# Tuning a minibinder against CcmA

The target is the bacterial cell shape determination protein CcmA.

Target sequence: MANNERELTAFLSSGTNFKGDLTFDGTVRIDGRFEGNINSKDSLVIGENAAVDAEVHVGKIIISGRVSGNISAIESVEINSKAQVHGNIKLSGNQLVIHEGAVFSGGCEMGASDTLEEPPLRELREAPVAAGLKTPPMPPVPGEDI

Starting binder: SPIDLKITLPANITAKISKVDNDLIITFKKKDGSGEMRITLDQKDGKIKDVEEKNLDAADVSIEIEN

Here is the predicted structure of the unmutated complex.
Amino acid sequence: MANNERELTAFLSSGTNFKGDLTFDGTVRIDGRFEGNINSKDSLVIGENAAVDAEVHVGKIIISGRVSGNISAIESVEINSKAQVHGNIKLSGNQLVIHEGAVFSGGCEMGASDTLEEPPLRELREAPVAAGLKTPPMPPVPGEDI
Amino acid sequence: SPIDLKITLPANITAKISKVDNDLIITFKKKDGSGEMRITLDQKDGKIKDVEEKNLDAADVSIEIEN
């Protein structure tokens, strides 16, 4: 079975403070501070302690830290738990997922339509809502001795 | 043009944004699978076309849609 994980091309560790233009193939992970422009057809991973102020054009981005700027992605955008994203997201694909505790503020534009859609919620079967969710009290134990 | 959103998720809810035809669909789900809310927006003008709720409603999330 072929290994479909892209190799890590670079790792900007915590404590890094980079300003400039980053262009790469493969996967880059940023755990430090970055300001500028990021361009790739491949994957960018933003670690939970990272602060990125950039215009981002990538294939796929996974964000666990803070990103401020515009993000253009080809395949997917994933905003992980407690991540903060401020700026516009333009996604050519159709996979934009936001995990618990995350904040997204900005414009959103999607390019690809989902060809399969979940059924309407109001057509789903639901258990009847029981008024008073309490079980009845147990009847008294018979067996009163004198 | 993009629809301006502000989404702040509590610890028990995830969200997904997808597109069907010319509509953006924002789907909120409880992590335990017990509830879901869907907001359907017209991507061109940002108007809310529909809100569907099952054991999750607008009080459970923070979402602002600007236009």

All structures and outcomes here are computed predictions, with no experimental test behind them.

## The paired strands and their surroundings

Trial 1 gives the binder leucine in place of Lys6 and tyrosine in place of Leu9, and the modelled interaction gets much weaker. Both sit on the first strand, where Lys6 only grazes the target, while Leu9 rests against target Ile98 and Glu100 and forms backbone hydrogen bonds with Gly101 and Ala102. The variant cannot be placed reliably. Tyrosine may be too bulky here, though either substitution could be responsible.

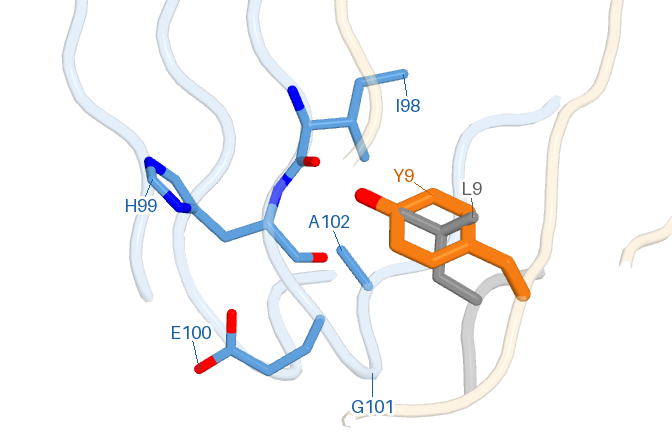
Tyrosine in place of Leu9, overlaid on the earlier pose beside target Ile98 to Ala102, with the old side chain gray, the new one orange and target residues blue. Each close-up shows one of several predicted models, with close polar atoms joined by dashes; the description keeps to bonds found in a majority of the models.

With phenylalanine in place of Leu5 and valine in place of Ile13, trial 2 weakens the modelled interaction. Phe5 keeps leucine's contacts with target Phe104 and Gly106 and also reaches Cys108, which binder Ile17 stops touching. On the second strand, Val13 gains a backbone hydrogen bond to target Glu100. The ring may compete with Ile17 for room, but the contacts give no clear explanation.

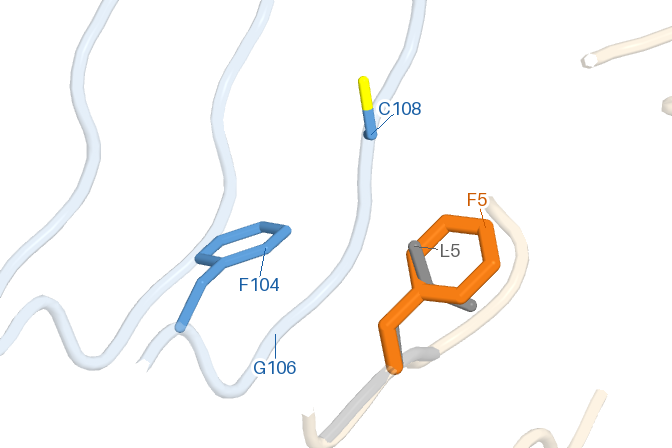
Phenylalanine in place of Leu5, near target Phe104, Gly106 and Cys108.

Trial 3 puts lysine in place of Ile7 and histidine in place of Ile17; the modelled interaction is far weaker. Originally, their backbones pair with target Phe104 and Leu96 respectively, and Ile17 nestles among target Leu96, Cys108 and Met110. No dependable pose emerges for the variant. Polar groups are costly to bury among such hydrophobic neighbours, a plausible cause. The starting design remains the current lead.

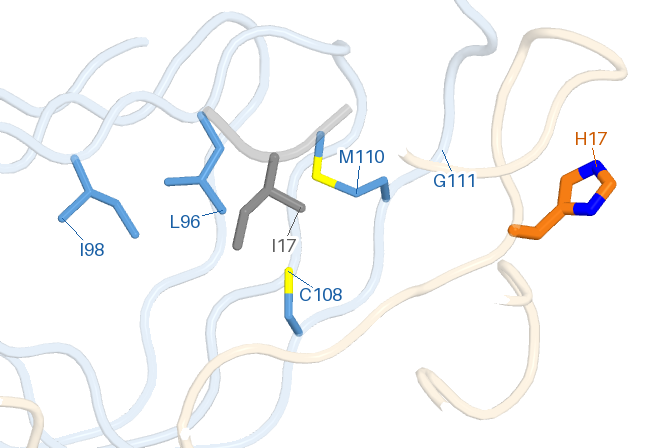
Histidine in place of Ile17, overlaid on the earlier pose near target Leu96, Ile98, Cys108 and Met110.

Aspartate in place of Ala11, in trial 4, makes the modelled interaction stronger. This loop residue brushes target Glu100 and Gly101 before and after, and now also approaches Lys82. The binder shifts, and its Glu36 no longer lies close to the like-charged target Glu118. Attraction to Lys82 or reduced repulsion could contribute, although the direct contacts are slight. This variant becomes the current lead.

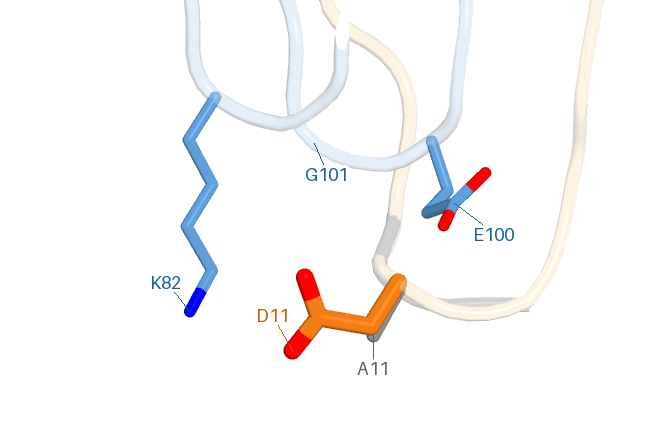
Aspartate in place of Ala11, near target Lys82, Glu100 and Gly101.

Trial 5 tries lysine in place of Leu24, and the modelled interaction weakens sharply. Leucine, on the third strand, lies against target Met110, whereas lysine hydrogen-bonds to the backbone of target Cys108. The pose moves, binder Pro2 loses its packing, and binder Ile3 loses its backbone pairing with Cys108. The new polar bond seems a poor trade for hydrophobic contact and an intact strand end.

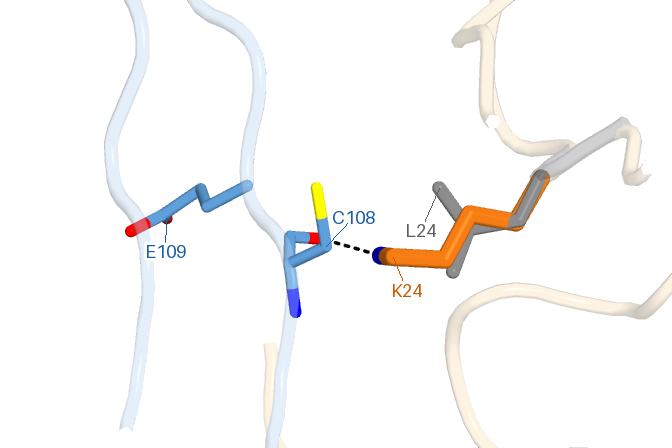
Lysine in place of Leu24, beside target Cys108 and Glu109.

## The loops and outer strands

Trial 6 combines phenylalanine in place of Thr14 with tryptophan in place of Arg38, leaving the modelled interaction about the same. On the second strand, Phe14 keeps threonine's contact with target His99 and adds Glu100. On the fourth, Trp38 gives up arginine's contact with target Leu121. The shifted pose also lacks the salt bridge from binder Lys31 to Glu100. Gains and losses may cancel, and neither substitution is kept.

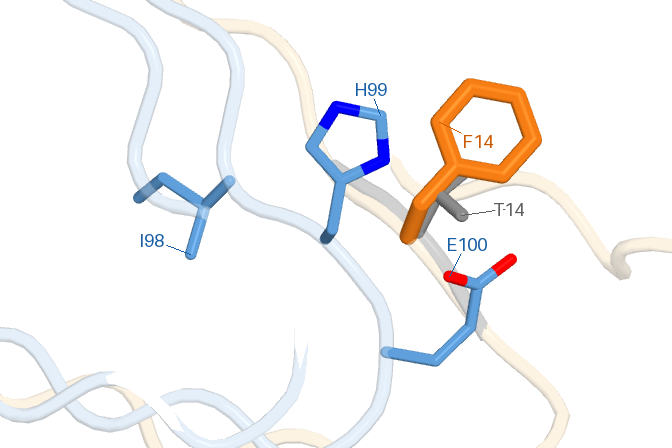
Phenylalanine in place of Thr14, with target Ile98, His99 and Glu100.

In trial 7, asparagine in place of Leu9 and tryptophan in place of Glu52 make little difference to the modelled interaction. Asn9 preserves the backbone pairing and exchanges packing against target Ile98 for hydrogen bonds to the backbone of Ile98 and His99. Binder Ile7 and Ile17 now touch Ile98, perhaps covering for leucine. Trp52, on the fifth strand, loses glutamate's contact with target Arg122. The current lead stands.

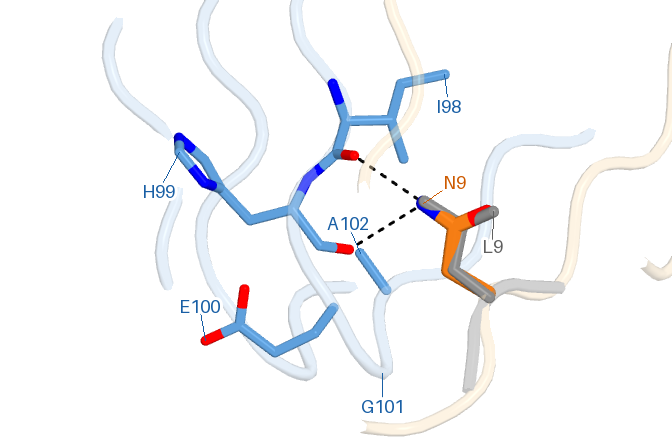
Asparagine in place of Leu9, alongside target Ile98 to Ala102.

Trial 8 introduces tyrosine in place of Gln43 and tyrosine in place of Ile63, and the modelled interaction strengthens. In its loop, Gln43 hydrogen-bonds to the backbone of target Met110; Tyr43 instead leans on Glu109. Position 63, on the sixth strand, has no lasting target contact in either form. As the pose adjusts, binder Glu52 reaches target Pro120 and binder Ile17 leaves Cys108. Neither tyrosine can be credited alone, and both join the current lead.

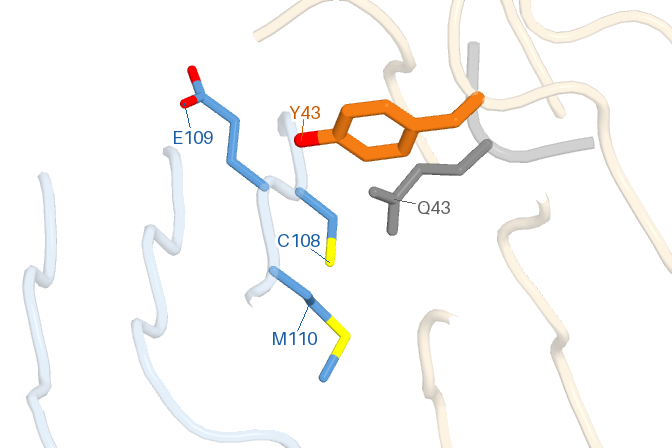
Tyrosine in place of Gln43, next to target Cys108, Glu109 and Met110.

Phenylalanine in place of Arg38 and phenylalanine in place of Glu53, in trial 9, make the modelled interaction much weaker. In the current lead, Arg38 forms a salt bridge with target Glu118, bonds to the backbone of Pro119 and touches Leu121, while Glu53 has no stable target partner. Neither phenylalanine engages the target, and binder Glu36 and Glu52 lose their packing against Leu121. Arg38 has more to lose here than in trial 6, which may explain the contrast, though Phe53 could also matter.

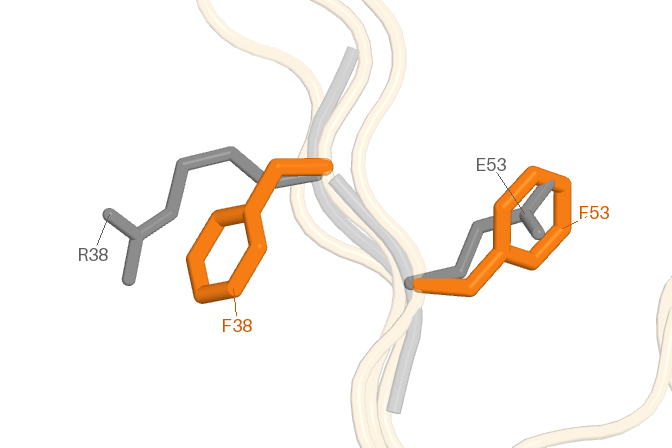
Phenylalanine in place of Arg38 and of Glu53, with no target residue near enough to draw.

Trial 10 places phenylalanine in place of both Ile17 and Lys31, and the modelled interaction is again far weaker. Phe17 retains isoleucine's contacts and adds target Ile98, but binder Leu24 loses Met110, and binder Pro2 and Asp4 lose contacts too. In its loop, Phe31 still touches target Glu100 but cannot form lysine's salt bridge. Crowding around position 17, the missing charge or both may be to blame.

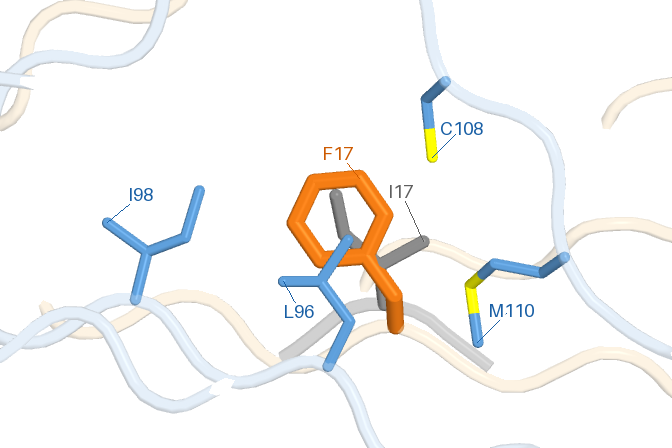
Phenylalanine in place of Ile17, among target Leu96, Ile98, Cys108 and Met110.

With tryptophan in place of Leu9 and isoleucine in place of Glu36, trial 11 greatly weakens the modelled interaction. Glu36, on the fourth strand, touches target Leu121 and is again close to Glu118, so removing its charge might seem helpful. However, the variant has no trustworthy pose from which to read contacts. Together with trials 1 and 7, this suggests that position 9 tolerates polarity more readily than bulk, though it is never changed alone.

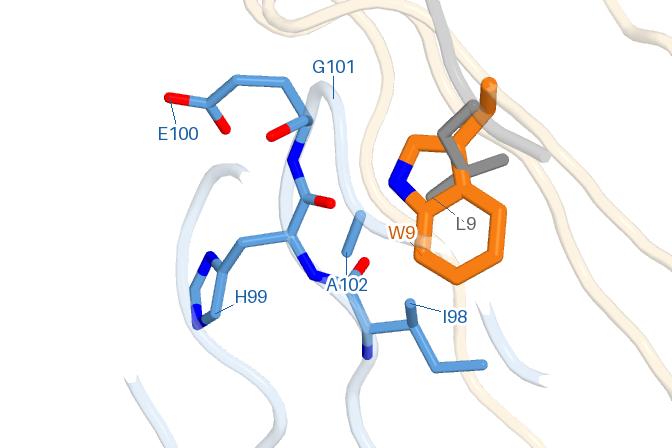
Tryptophan in place of Leu9, overlaid on the earlier pose beside target Ile98 to Ala102.

## The fifth strand and the target's tail

Trial 12 puts valine in place of Glu52, and the modelled interaction holds about level. Glutamate touches target Pro120, Leu121 and Arg122 and hydrogen-bonds to the Leu121 backbone. Valine loses that bond but packs against Leu121 and Arg125. A charge appears unnecessary here, and the current lead is unchanged.

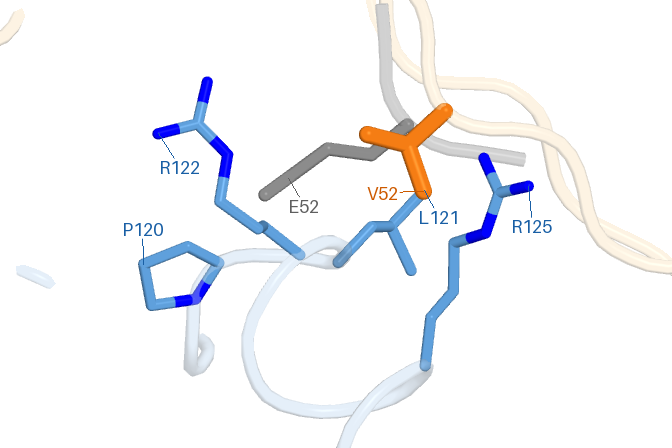
Valine in place of Glu52, near target Pro120, Leu121, Arg122 and Arg125.

Next door, aspartate in place of Val51 makes the modelled interaction much weaker in trial 13. Valine only skims target Arg122, and aspartate makes no persistent contact. Yet the pose shifts: binder Arg38 loses its bonds to target Glu118 and Pro119, and binder Glu36 leaves Leu121. Aspartate suits β-strands less well than valine, so it may unsettle the sheet that presents these residues.

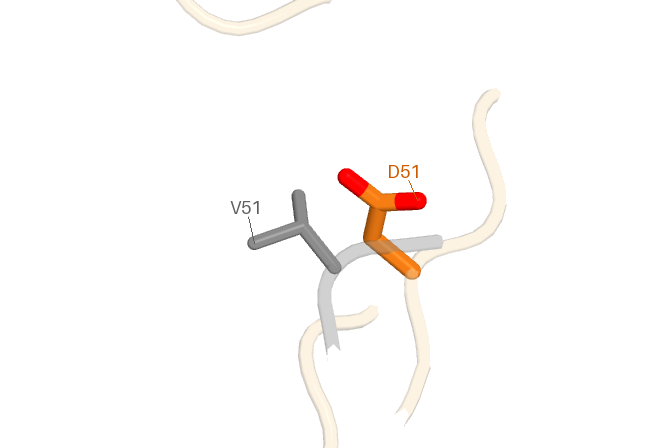
Aspartate in place of Val51, with no target residue within drawing range.

## Along the first and second strands

Trial 14 pairs asparagine in place of Asp4 with arginine in place of Lys19, and the modelled interaction gets stronger. Asn4 sheds a charge while keeping the hydrogen bond to the backbone of target Gly107. Arg19 preserves lysine's contacts along target Met110 to Ser113, adds a hydrogen bond to the Met110 backbone, and bonds through its own backbone to target Asn94. Binder Glu52 loses Pro120. Arginine's broad hydrogen-bonding group may suit this target loop, but Asn4 could share the credit. Both are carried forward.

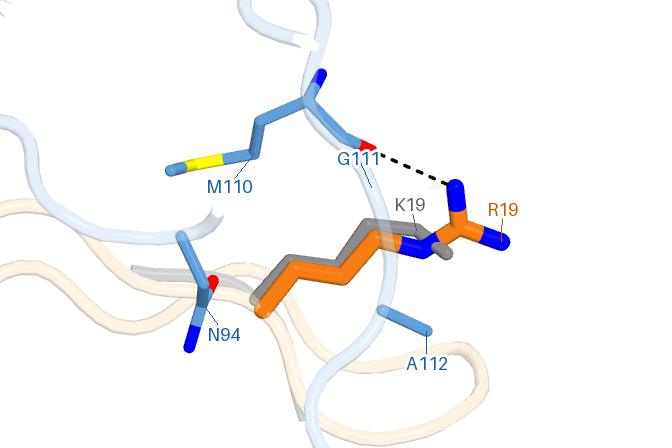
Arginine in place of Lys19, with target Asn94, Met110, Gly111 and Ala112.

Arginine in place of Lys16, in trial 15, leaves the modelled interaction essentially unchanged. Both side chains make only glancing contact with target Leu96 and Val97. Arginine also nears target Glu118 but forms no salt bridge, which may be why it adds little. The current lead keeps lysine.

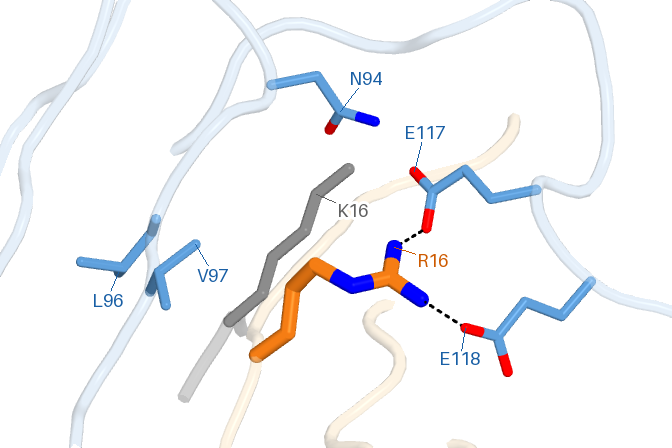
Arginine in place of Lys16, near target Leu96, Val97 and Glu118.

Trial 16 uses valine in place of Ile3 and histidine in place of Lys6, with no appreciable change in the modelled interaction. Val3 maintains the backbone pairing with target Cys108. His6 hydrogen-bonds to target Ser105, which lysine only brushes, but such a bond may simply replace one to water. Neither substitution is adopted.

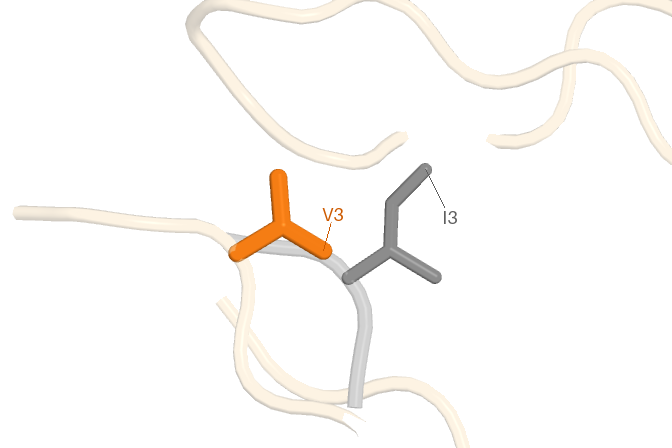
Valine in place of Ile3, with no target residue close enough to show.

In trial 17, alanine in place of Thr8 keeps the modelled interaction much as it is. Threonine rests on target Val103, whereas alanine scarcely reaches it or Ala102. That packing apparently contributes little, and the current lead retains Thr8.

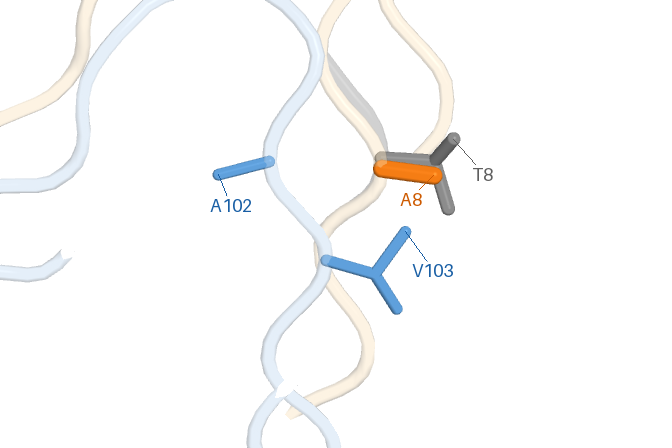
Alanine in place of Thr8, beside target Ala102 and Val103.

## The whole interface

The best design comes from trial 14, with a modelled interaction far stronger than the starting binder's. It carries asparagine in place of Asp4, aspartate in place of Ala11, arginine in place of Lys19, and tyrosine in place of both Gln43 and Ile63.

Final binder: SPINLKITLPDNITAKISRVDNDLIITFKKKDGSGEMRITLDYKDGKIKDVEEKNLDAADVSYEIEN

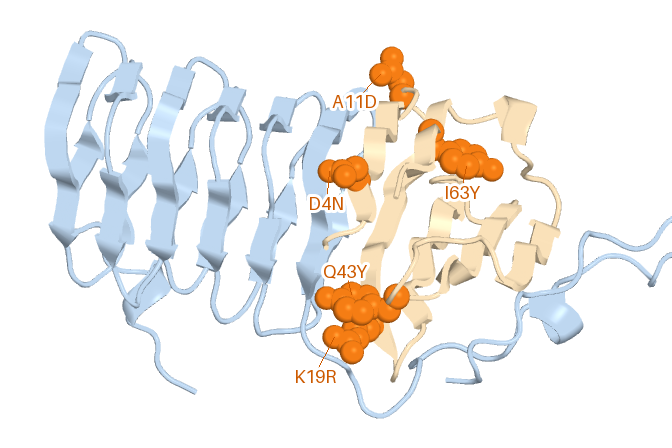
The final complex, with the target pale blue, the binder pale orange and side chains that differ from the start as orange spheres.

The predictions favor a binder whose first strand pairs with the target backbone from Gly101 to Cys108, and whose second pairs with Leu96 and Ile98. Moderately sized aliphatic side chains suit this core, as in binder Leu5, Ile7, Leu9, Ile17 and Leu24, although asparagine appears tolerable at 9.

Around the core, they favor binder Asp11 near target Lys82, Lys31 facing Glu100, and Arg38 engaging Glu118 to Leu121, probably supported by Val51. Asn4 with Arg19, and Tyr43 with Tyr63, are favored as pairs. Binder positions 3, 8, 16 and 52 look more permissive.

The predictions most clearly disfavor lysine at 24 and aspartate at 51. With less certainty, because the substitutions come in pairs, they also argue against aromatic rings at 5, 9 and 17, where extra bulk may disturb the strand pairing and the packing around it.